# Side-chain replacements in a nanobody against a recombinase

The target was a recombinase, or possibly one domain of it. The nanobody was modelled against a largely helical site with adjoining loops.

Target sequence: MKGRNPTAEQKRFWDMLASNIGCVASRMDGFFDSQCSIHHIDGRTKPDAHWLVLPLSAGNHQDGTGAPGRIAVHPWKARFEARYGRQRDLLVWCIEQLQAQGFEVPDGALRAAGMLEHA

Starting nanobody: QVQLVESGGGMVQPGGSLRLSCAASGFTSDGIFDSWVRRAPGKGPEWVSSILISGGNKLYADSVKGRFTISRDNAKNTLYLQMNSLKPEDTALYYCAKRYRDGGLYTIDWGQGTQVTVSS

Modelled complex:
Amino acid sequence: MKGRNPTAEQKRFWDMLASNIGCVASRMDGFFDSQCSIHHIDGRTKPDAHWLVLPLSAGNHQDGTGAPGRIAVHPWKARFEARYGRQRDLLVWCIEQLQAQGFEVPDGALRAAGMLEHA
Amino acid sequence: QVQLVESGGGMVQPGGSLRLSCAASGFTSDGIFDSWVRRAPGKGPEWVSSILISGGNKLYADSVKGRFTISRDNAKNTLYLQMNSLKPEDTALYYCAKRYRDGGLYTIDWGQGTQVTVSS
Repeated sequence: MKGRNPTAEQKRFWDMLASNIGCVASRMDGFFDSQCSIHHIDGRTKPDAHWLVLPLSAGNHQDGTGAPGRIAVHPWKARFEARYGRQRDLLVWCIEQLQAQGFEVPDGALRAAGMLEHA
Repeated sequence: QVQLVESGGGMVQPGGSLRLSCAASGFTSDGIFDSWVRRAPGKGPEWVSSILISGGNKLYADSVKGRFTISRDNAKNTLYLQMNSLKPEDTALYYCAKRYRDGGLYTIDWGQGTQVTVSS
């Protein structure tokens, strides 16, 4: 099993998400939760893996690691997406919020998310 | 191409209500989410609210939470923003936006805006 280390630019993108969006699933549930980590939508090994991410609280990221009653994407992907929407669509929403606040979102994230064509 | 037309703006006193509408034409089924964004005089854009088409979840900026309600009428292809308990700080040009997939890309289209003025 192999994965790439994230670049400094990817880590800055992760920090931007966590700091300015917080847990996106919690936002859909009507509250703000700033205690979140980075969830990889399609695992860590694909070429764009470190761009295709969501900020999620522990309870929305991995089952049994947060408050009771939260829907965690691991292992409940189908339930998570039924409640919150497709993960790629949520990433696009997060990026749009960052752009609306004036943050410069790296082109790599835009391309991976399908918001900018590949060069 | 999506064409978006906002309406329902106007002048209202503090504490009043308005309902904004955004009629969409020329688009098909690949919508992702709809948003309201406002621009106050001399200010940059401020996100107000979004509604996700998959799942129907509604999101609000803290400054409007509890006062504004976003909704959509799929039969009329129209997005709404019900604005209650309006304040002078809500004075702005209000735009709707639609995020959708077009040819493999997530594209965004904007309306031209409708003016809301809240003053005594």

All structures and changes in affinity were computational predictions, with nothing measured at the bench. Residues were numbered sequentially along each chain, not by an antibody scheme. Each variant was built on and compared with the incumbent, the best design so far.

## R101K/L105Q/Y106W

In the nanobody's CDR3, R101 formed a salt bridge with target D89 near R86, and L105 lay against target G114 and E117. Y106 touched target V92 and hydrogen-bonded to D89 and, backbone to backbone, G114. Replacing all three was expected to reduce affinity greatly. No reliable binding geometry emerged, so contacts could not explain the loss.

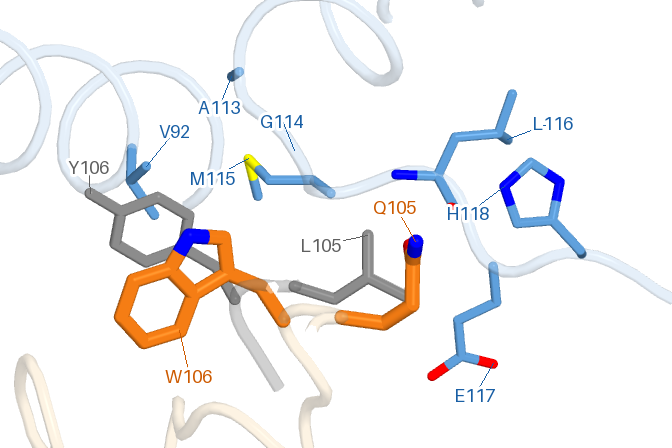
Y106W and L105Q near target V92 and A113 to H118, with old side chains gray, new ones orange and target residues blue. The close-ups each come from a single predicted structure, whose polar contacts are dashed; some don't hold up in repeat predictions, and the text doesn't count them.

## F33S/N57L/I108T

F33 in CDR1 covered target V92, W93 and E96, N57 in CDR2 touched target M28, and I108 in CDR3 grazed target E96. Predicted affinity was reduced. S33 hydrogen-bonded to E96, L57 met W93 and T108 made no lasting contact, while nanobody S50 lost its hydrogen bond to W93. Removing the aromatic cover may have contributed.

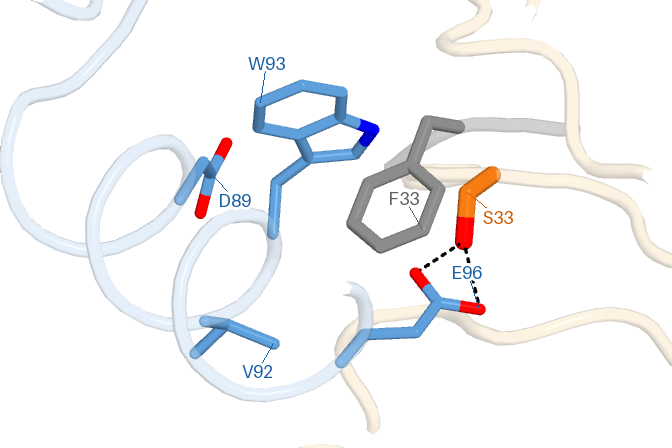
F33S beside target D89, V92, W93 and E96.

## I108R

Nanobody I108, which only brushed target E96, became arginine. This was expected to enhance affinity, and the variant became the incumbent. R108 rested against E96 and formed a salt bridge with it, suggesting that a long, positive side chain suited this acidic neighbour better than a hydrocarbon.

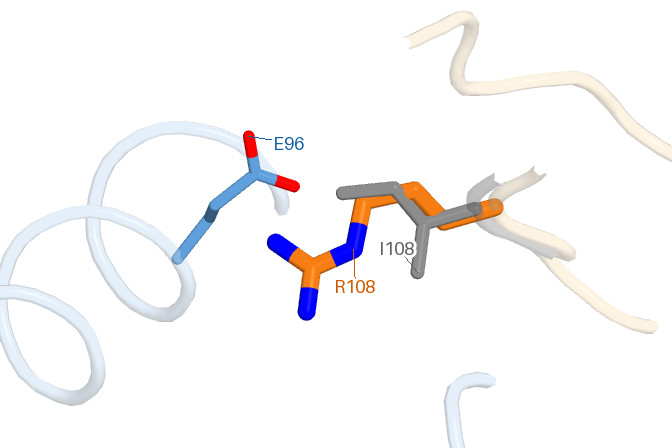
I108R beside target E96.

## L52F

In CDR2, L52 lay against target M28. Phenylalanine here was expected to enhance affinity greatly and was carried forward. F52 kept M28 and also reached target D89, L90 and W93, so its broad ring probably filled a largely hydrophobic space that leucine had left open.

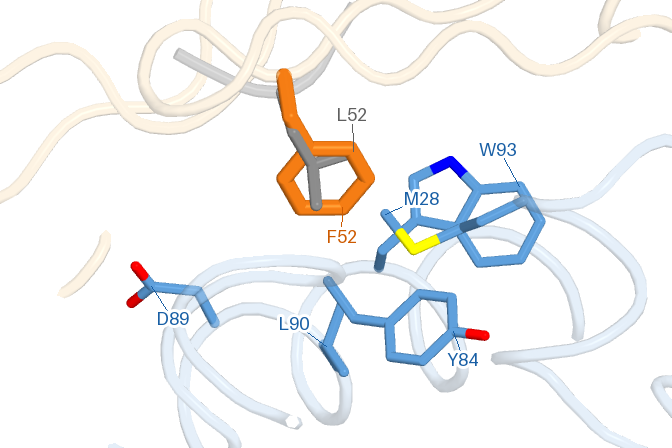
L52F among target M28, Y84, D89, L90 and W93.

## T107K

Lysine replaced CDR3 residue T107, which had no persistent partner on the target. Expected affinity was essentially unchanged, and the incumbent stayed. K107 only grazed target E117, apparently without forming a useful charge pair.

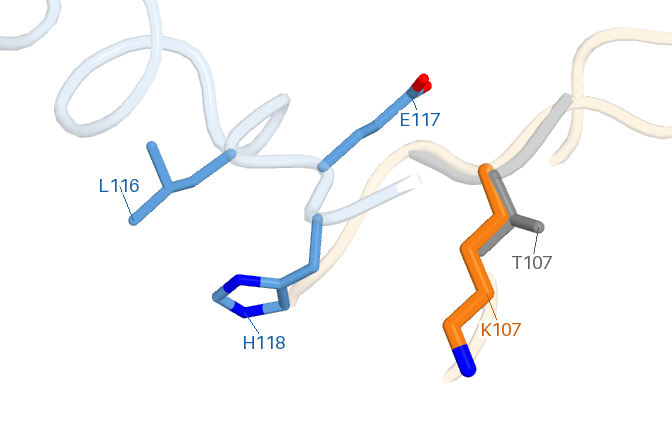
T107K near target L116, E117 and H118.

## I32V/F52M/T107L

This variant altered I32, a CDR1 residue touching target D89, along with nanobody F52 in its hydrophobic patch and the unengaged T107. A large reduction in affinity was predicted. The nanobody could not be placed with confidence, leaving the cause unresolved.

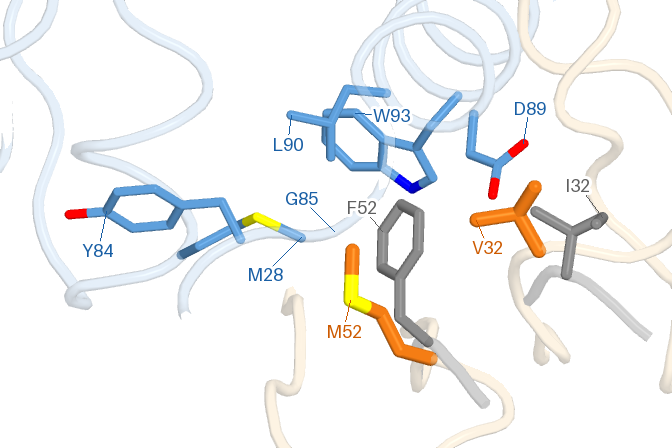
F52M and I32V, laid onto the earlier design's pose, near target M28, D89, L90 and W93.

## Y106T

Nanobody Y106, which touched target V92 and hydrogen-bonded to D89 and G114, became threonine. This alone was expected to reduce affinity sharply. T106 held no stable contact, the nanobody shifted, and its S50, N57 and L105 lost interactions. The long tyrosine side chain probably anchored CDR3 and helped orient the whole binder.

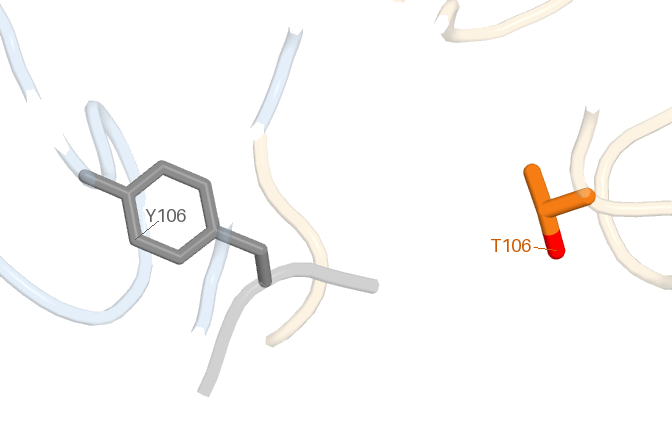
Y106T, with the old binder laid onto the new pose and no target residue close enough to draw.

## F33I/L59F/R101E

Nanobody F33 covered target V92, W93 and E96, L59 in CDR2 touched target R27, M28 and W93, and R101 paired with target D89. Together, the replacements greatly reduced predicted affinity. In a shifted complex, I33 kept only W93 and F59 lost R27. E101 paired with target R86 but faced the like charge of D89. Poorer packing and repulsion were both plausible causes.

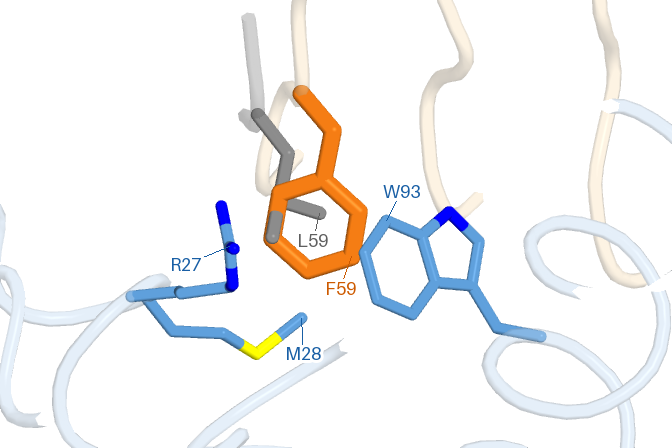
L59F beside target R27, M28 and W93.

## L105F

Nanobody L105 rested on target G114. Phenylalanine was expected to leave affinity about the same and was not retained. The ring kept G114 and added target H118, a contact perhaps too peripheral to matter.

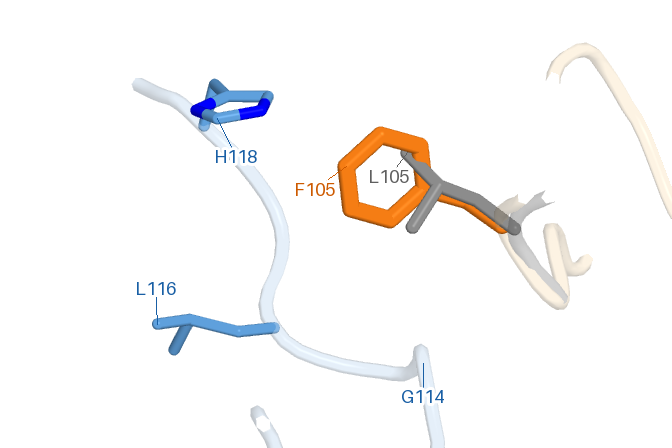
L105F near target G114, L116 and H118.

## R99T

R99 in CDR3 touched target V92 and formed a salt bridge with E96. With threonine, predicted affinity hardly moved, and the incumbent stood. T99 lay against E96 and hydrogen-bonded to it, which may have sufficed with nanobody R108 available to balance the charge.

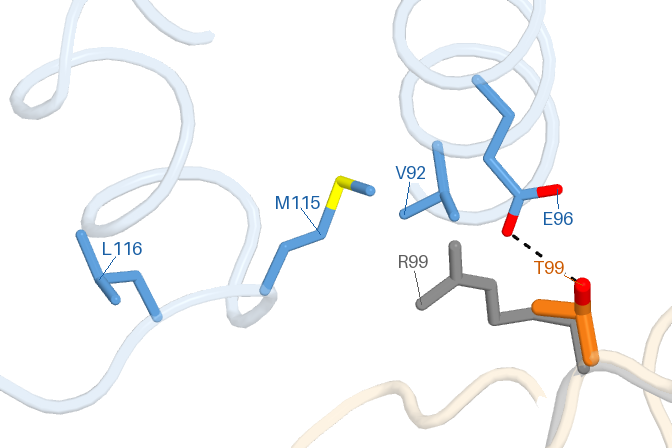
R99T near target V92, E96, M115 and L116.

## I32V/G55T/T107K

Nanobody I32 touched target D89, whereas G55 in CDR2 and T107 lacked steady partners. The combination was expected to enhance affinity and became the incumbent. V32 kept D89, K107 remained unengaged, and T55 skimmed target E81 to G85. Since T107K alone had been neutral, the light contacts of T55 offered one explanation, although its effect was never isolated.

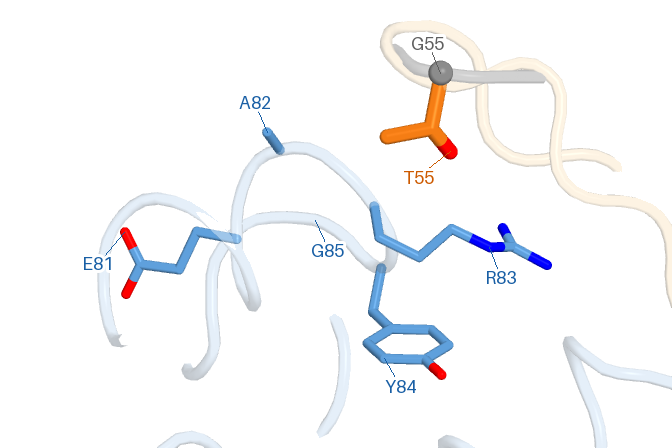
G55T beside target E81 to G85.

## L105Q

Glutamine replaced nanobody L105 against target G114. No appreciable change in affinity was expected, so leucine stayed. Q105 preserved the contact, which suggested that it did not require a hydrophobic side chain.

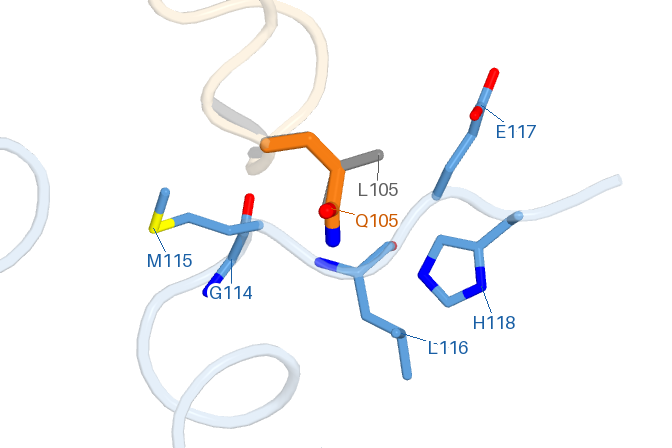
L105Q near target G114 to H118.

## F52R

Nanobody F52, seated among target M28, D89, L90 and W93, became arginine. Predicted affinity was greatly reduced. R52 kept only M28 and hydrogen-bonded to the backbone of target Y84, while nanobody S50 and N57 lost hydrogen bonds to target W93 and R83, respectively. A charged group was probably ill suited to this mostly nonpolar patch.

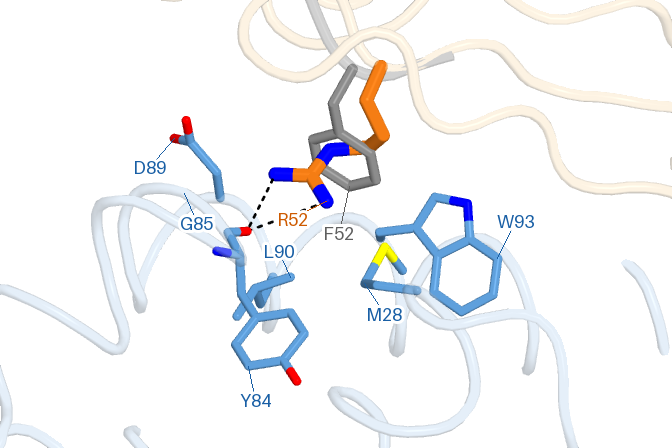
F52R among target M28, Y84, D89, L90 and W93.

## L105N

Nanobody L105, still against target G114, was exchanged for asparagine. Affinity was expected to hold steady, and the incumbent remained. N105 merely brushed target G114, L116 and H118, so close packing here appeared dispensable.

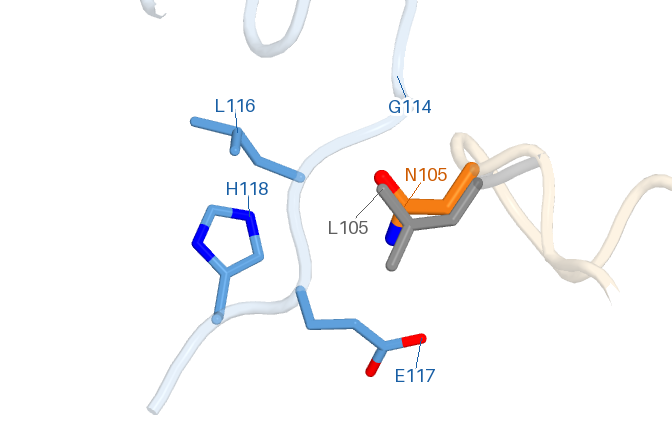
L105N near target G114, L116, E117 and H118.

## F52M

Methionine alone now replaced nanobody F52, the ring contacting target M28, D89, L90 and W93. Expected affinity was similar, and phenylalanine was kept. M52 retained only M28, while nanobody N57 traded its hydrogen bonds with target R83 for one to the M28 backbone. The contacts did not explain why methionine was tolerated when leucine had fared poorly. Because V32 was also present, the earlier I32V/F52M/T107L loss may have reflected T107L or the different background.

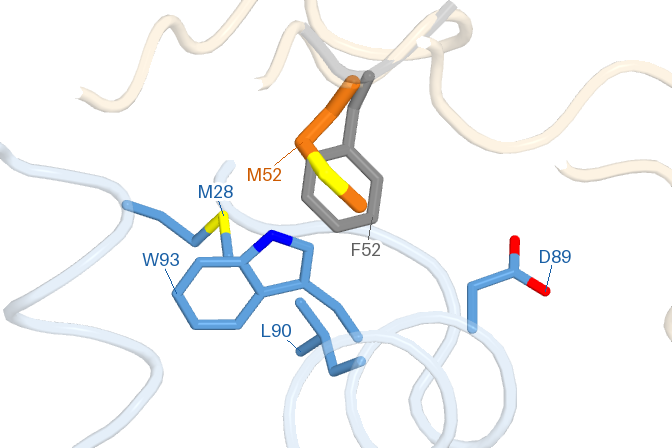
F52M among target M28, D89, L90 and W93.

## F33P/R99N/Y106L

Nanobody F33 and R99 both engaged target V92 and E96, with F33 also on W93, while Y106 contacted target R88, D89, V92 and G114. Replacing them was expected to reduce affinity severely. P33 kept only W93, N99 hydrogen-bonded to E96, and L106 retained V92 and the G114 backbone bond. Nanobody positions 32, 101 and 106 all lost D89, which new contacts, including a salt bridge from nanobody D30 to target R86, apparently could not offset.

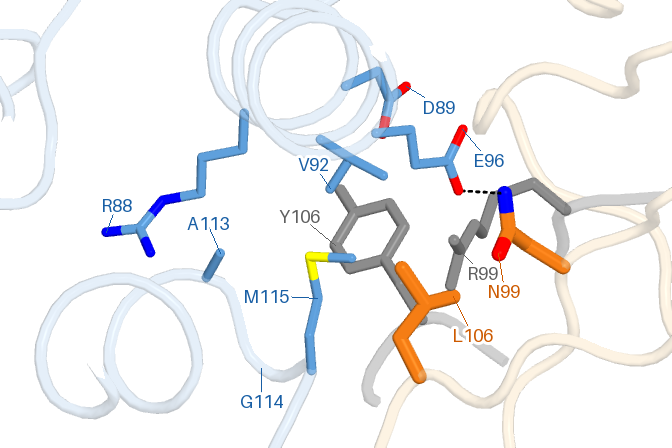
Y106L and R99N near target R88, D89, V92, E96 and G114.

## F33Y/S50F/F52Y

Nanobody F33, S50 and F52 all touched target W93, and S50, in CDR2, also hydrogen-bonded to it. The variant had reduced predicted affinity. Y33 gained a hydrogen bond to target E96 but lost V92, F50 touched W93 without hydrogen bonding, and Y52 left target M28 and W93 while gaining G85. The added bulk may have disturbed the fit around W93.

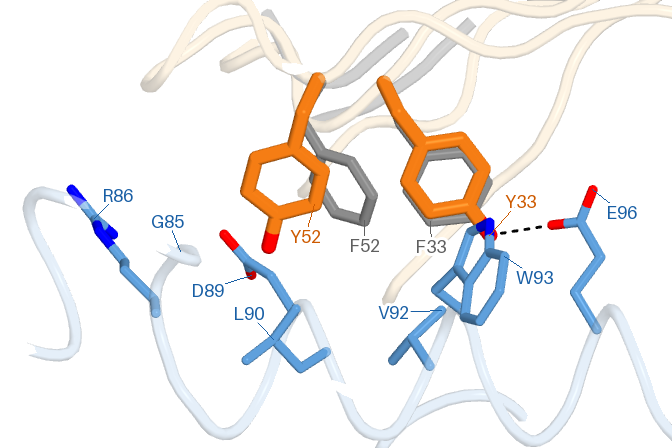
F52Y and F33Y near target G85, D89, L90, V92, W93 and E96.

## S35Q

In CDR1, S35 scarcely reached target E96. Glutamine was expected to make little difference to affinity and was not adopted. Q35 hydrogen-bonded to target E96 and Q97, but the cost of stripping water from these polar groups may have cancelled the gain.

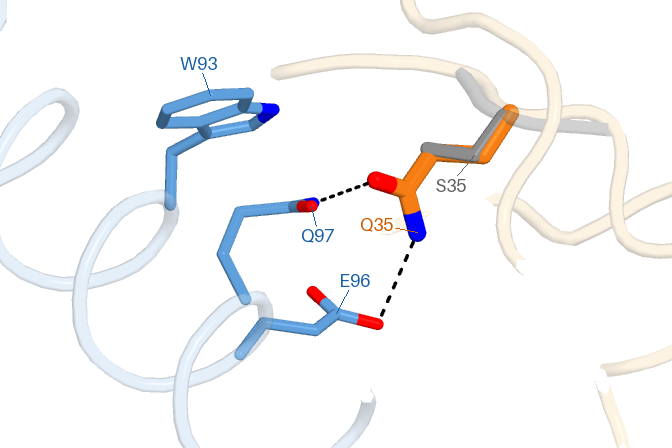
S35Q beside target W93, E96 and Q97.

## I32V/L52F/G55T/T107K/I108R

The best design overall carried these replacements, which together were expected to enhance affinity greatly over the start.

Final nanobody: QVQLVESGGGMVQPGGSLRLSCAASGFTSDGVFDSWVRRAPGKGPEWVSSIFISTGNKLYADSVKGRFTISRDNAKNTLYLQMNSLKPEDTALYYCAKRYRDGGLYKRDWGQGTQVTVSS

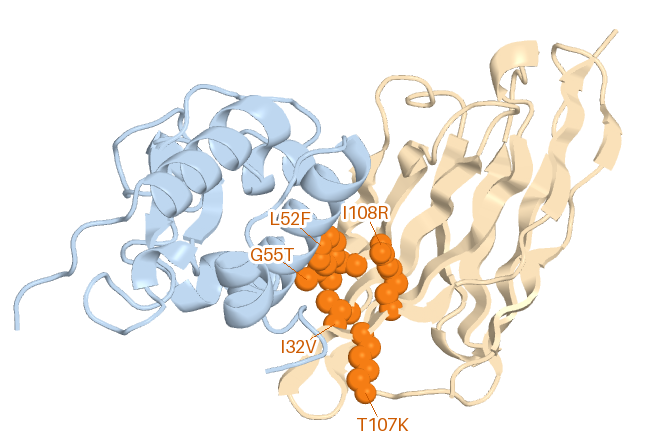
The final complex, with the target pale blue, the nanobody pale orange and side chains differing from the start as orange spheres.

The predictions favored nonpolar cover over target M28, L90, V92 and W93, supplied by nanobody F33, F52, L59 and framework W47, with the small S50 hydrogen-bonding to W93. Position 52 preferred phenylalanine and tolerated methionine. Around this core, the favored designs met target D89 with nanobody Y106 and R101, and target E96 with nanobody R108. Binder positions 35, 99 and 105 accepted the single replacements tried, without benefit. The clearest choices to avoid were leucine or arginine at 52 and threonine at 106. Every combination replacing F33 or R101 also reduced predicted affinity, although neither position was tested alone.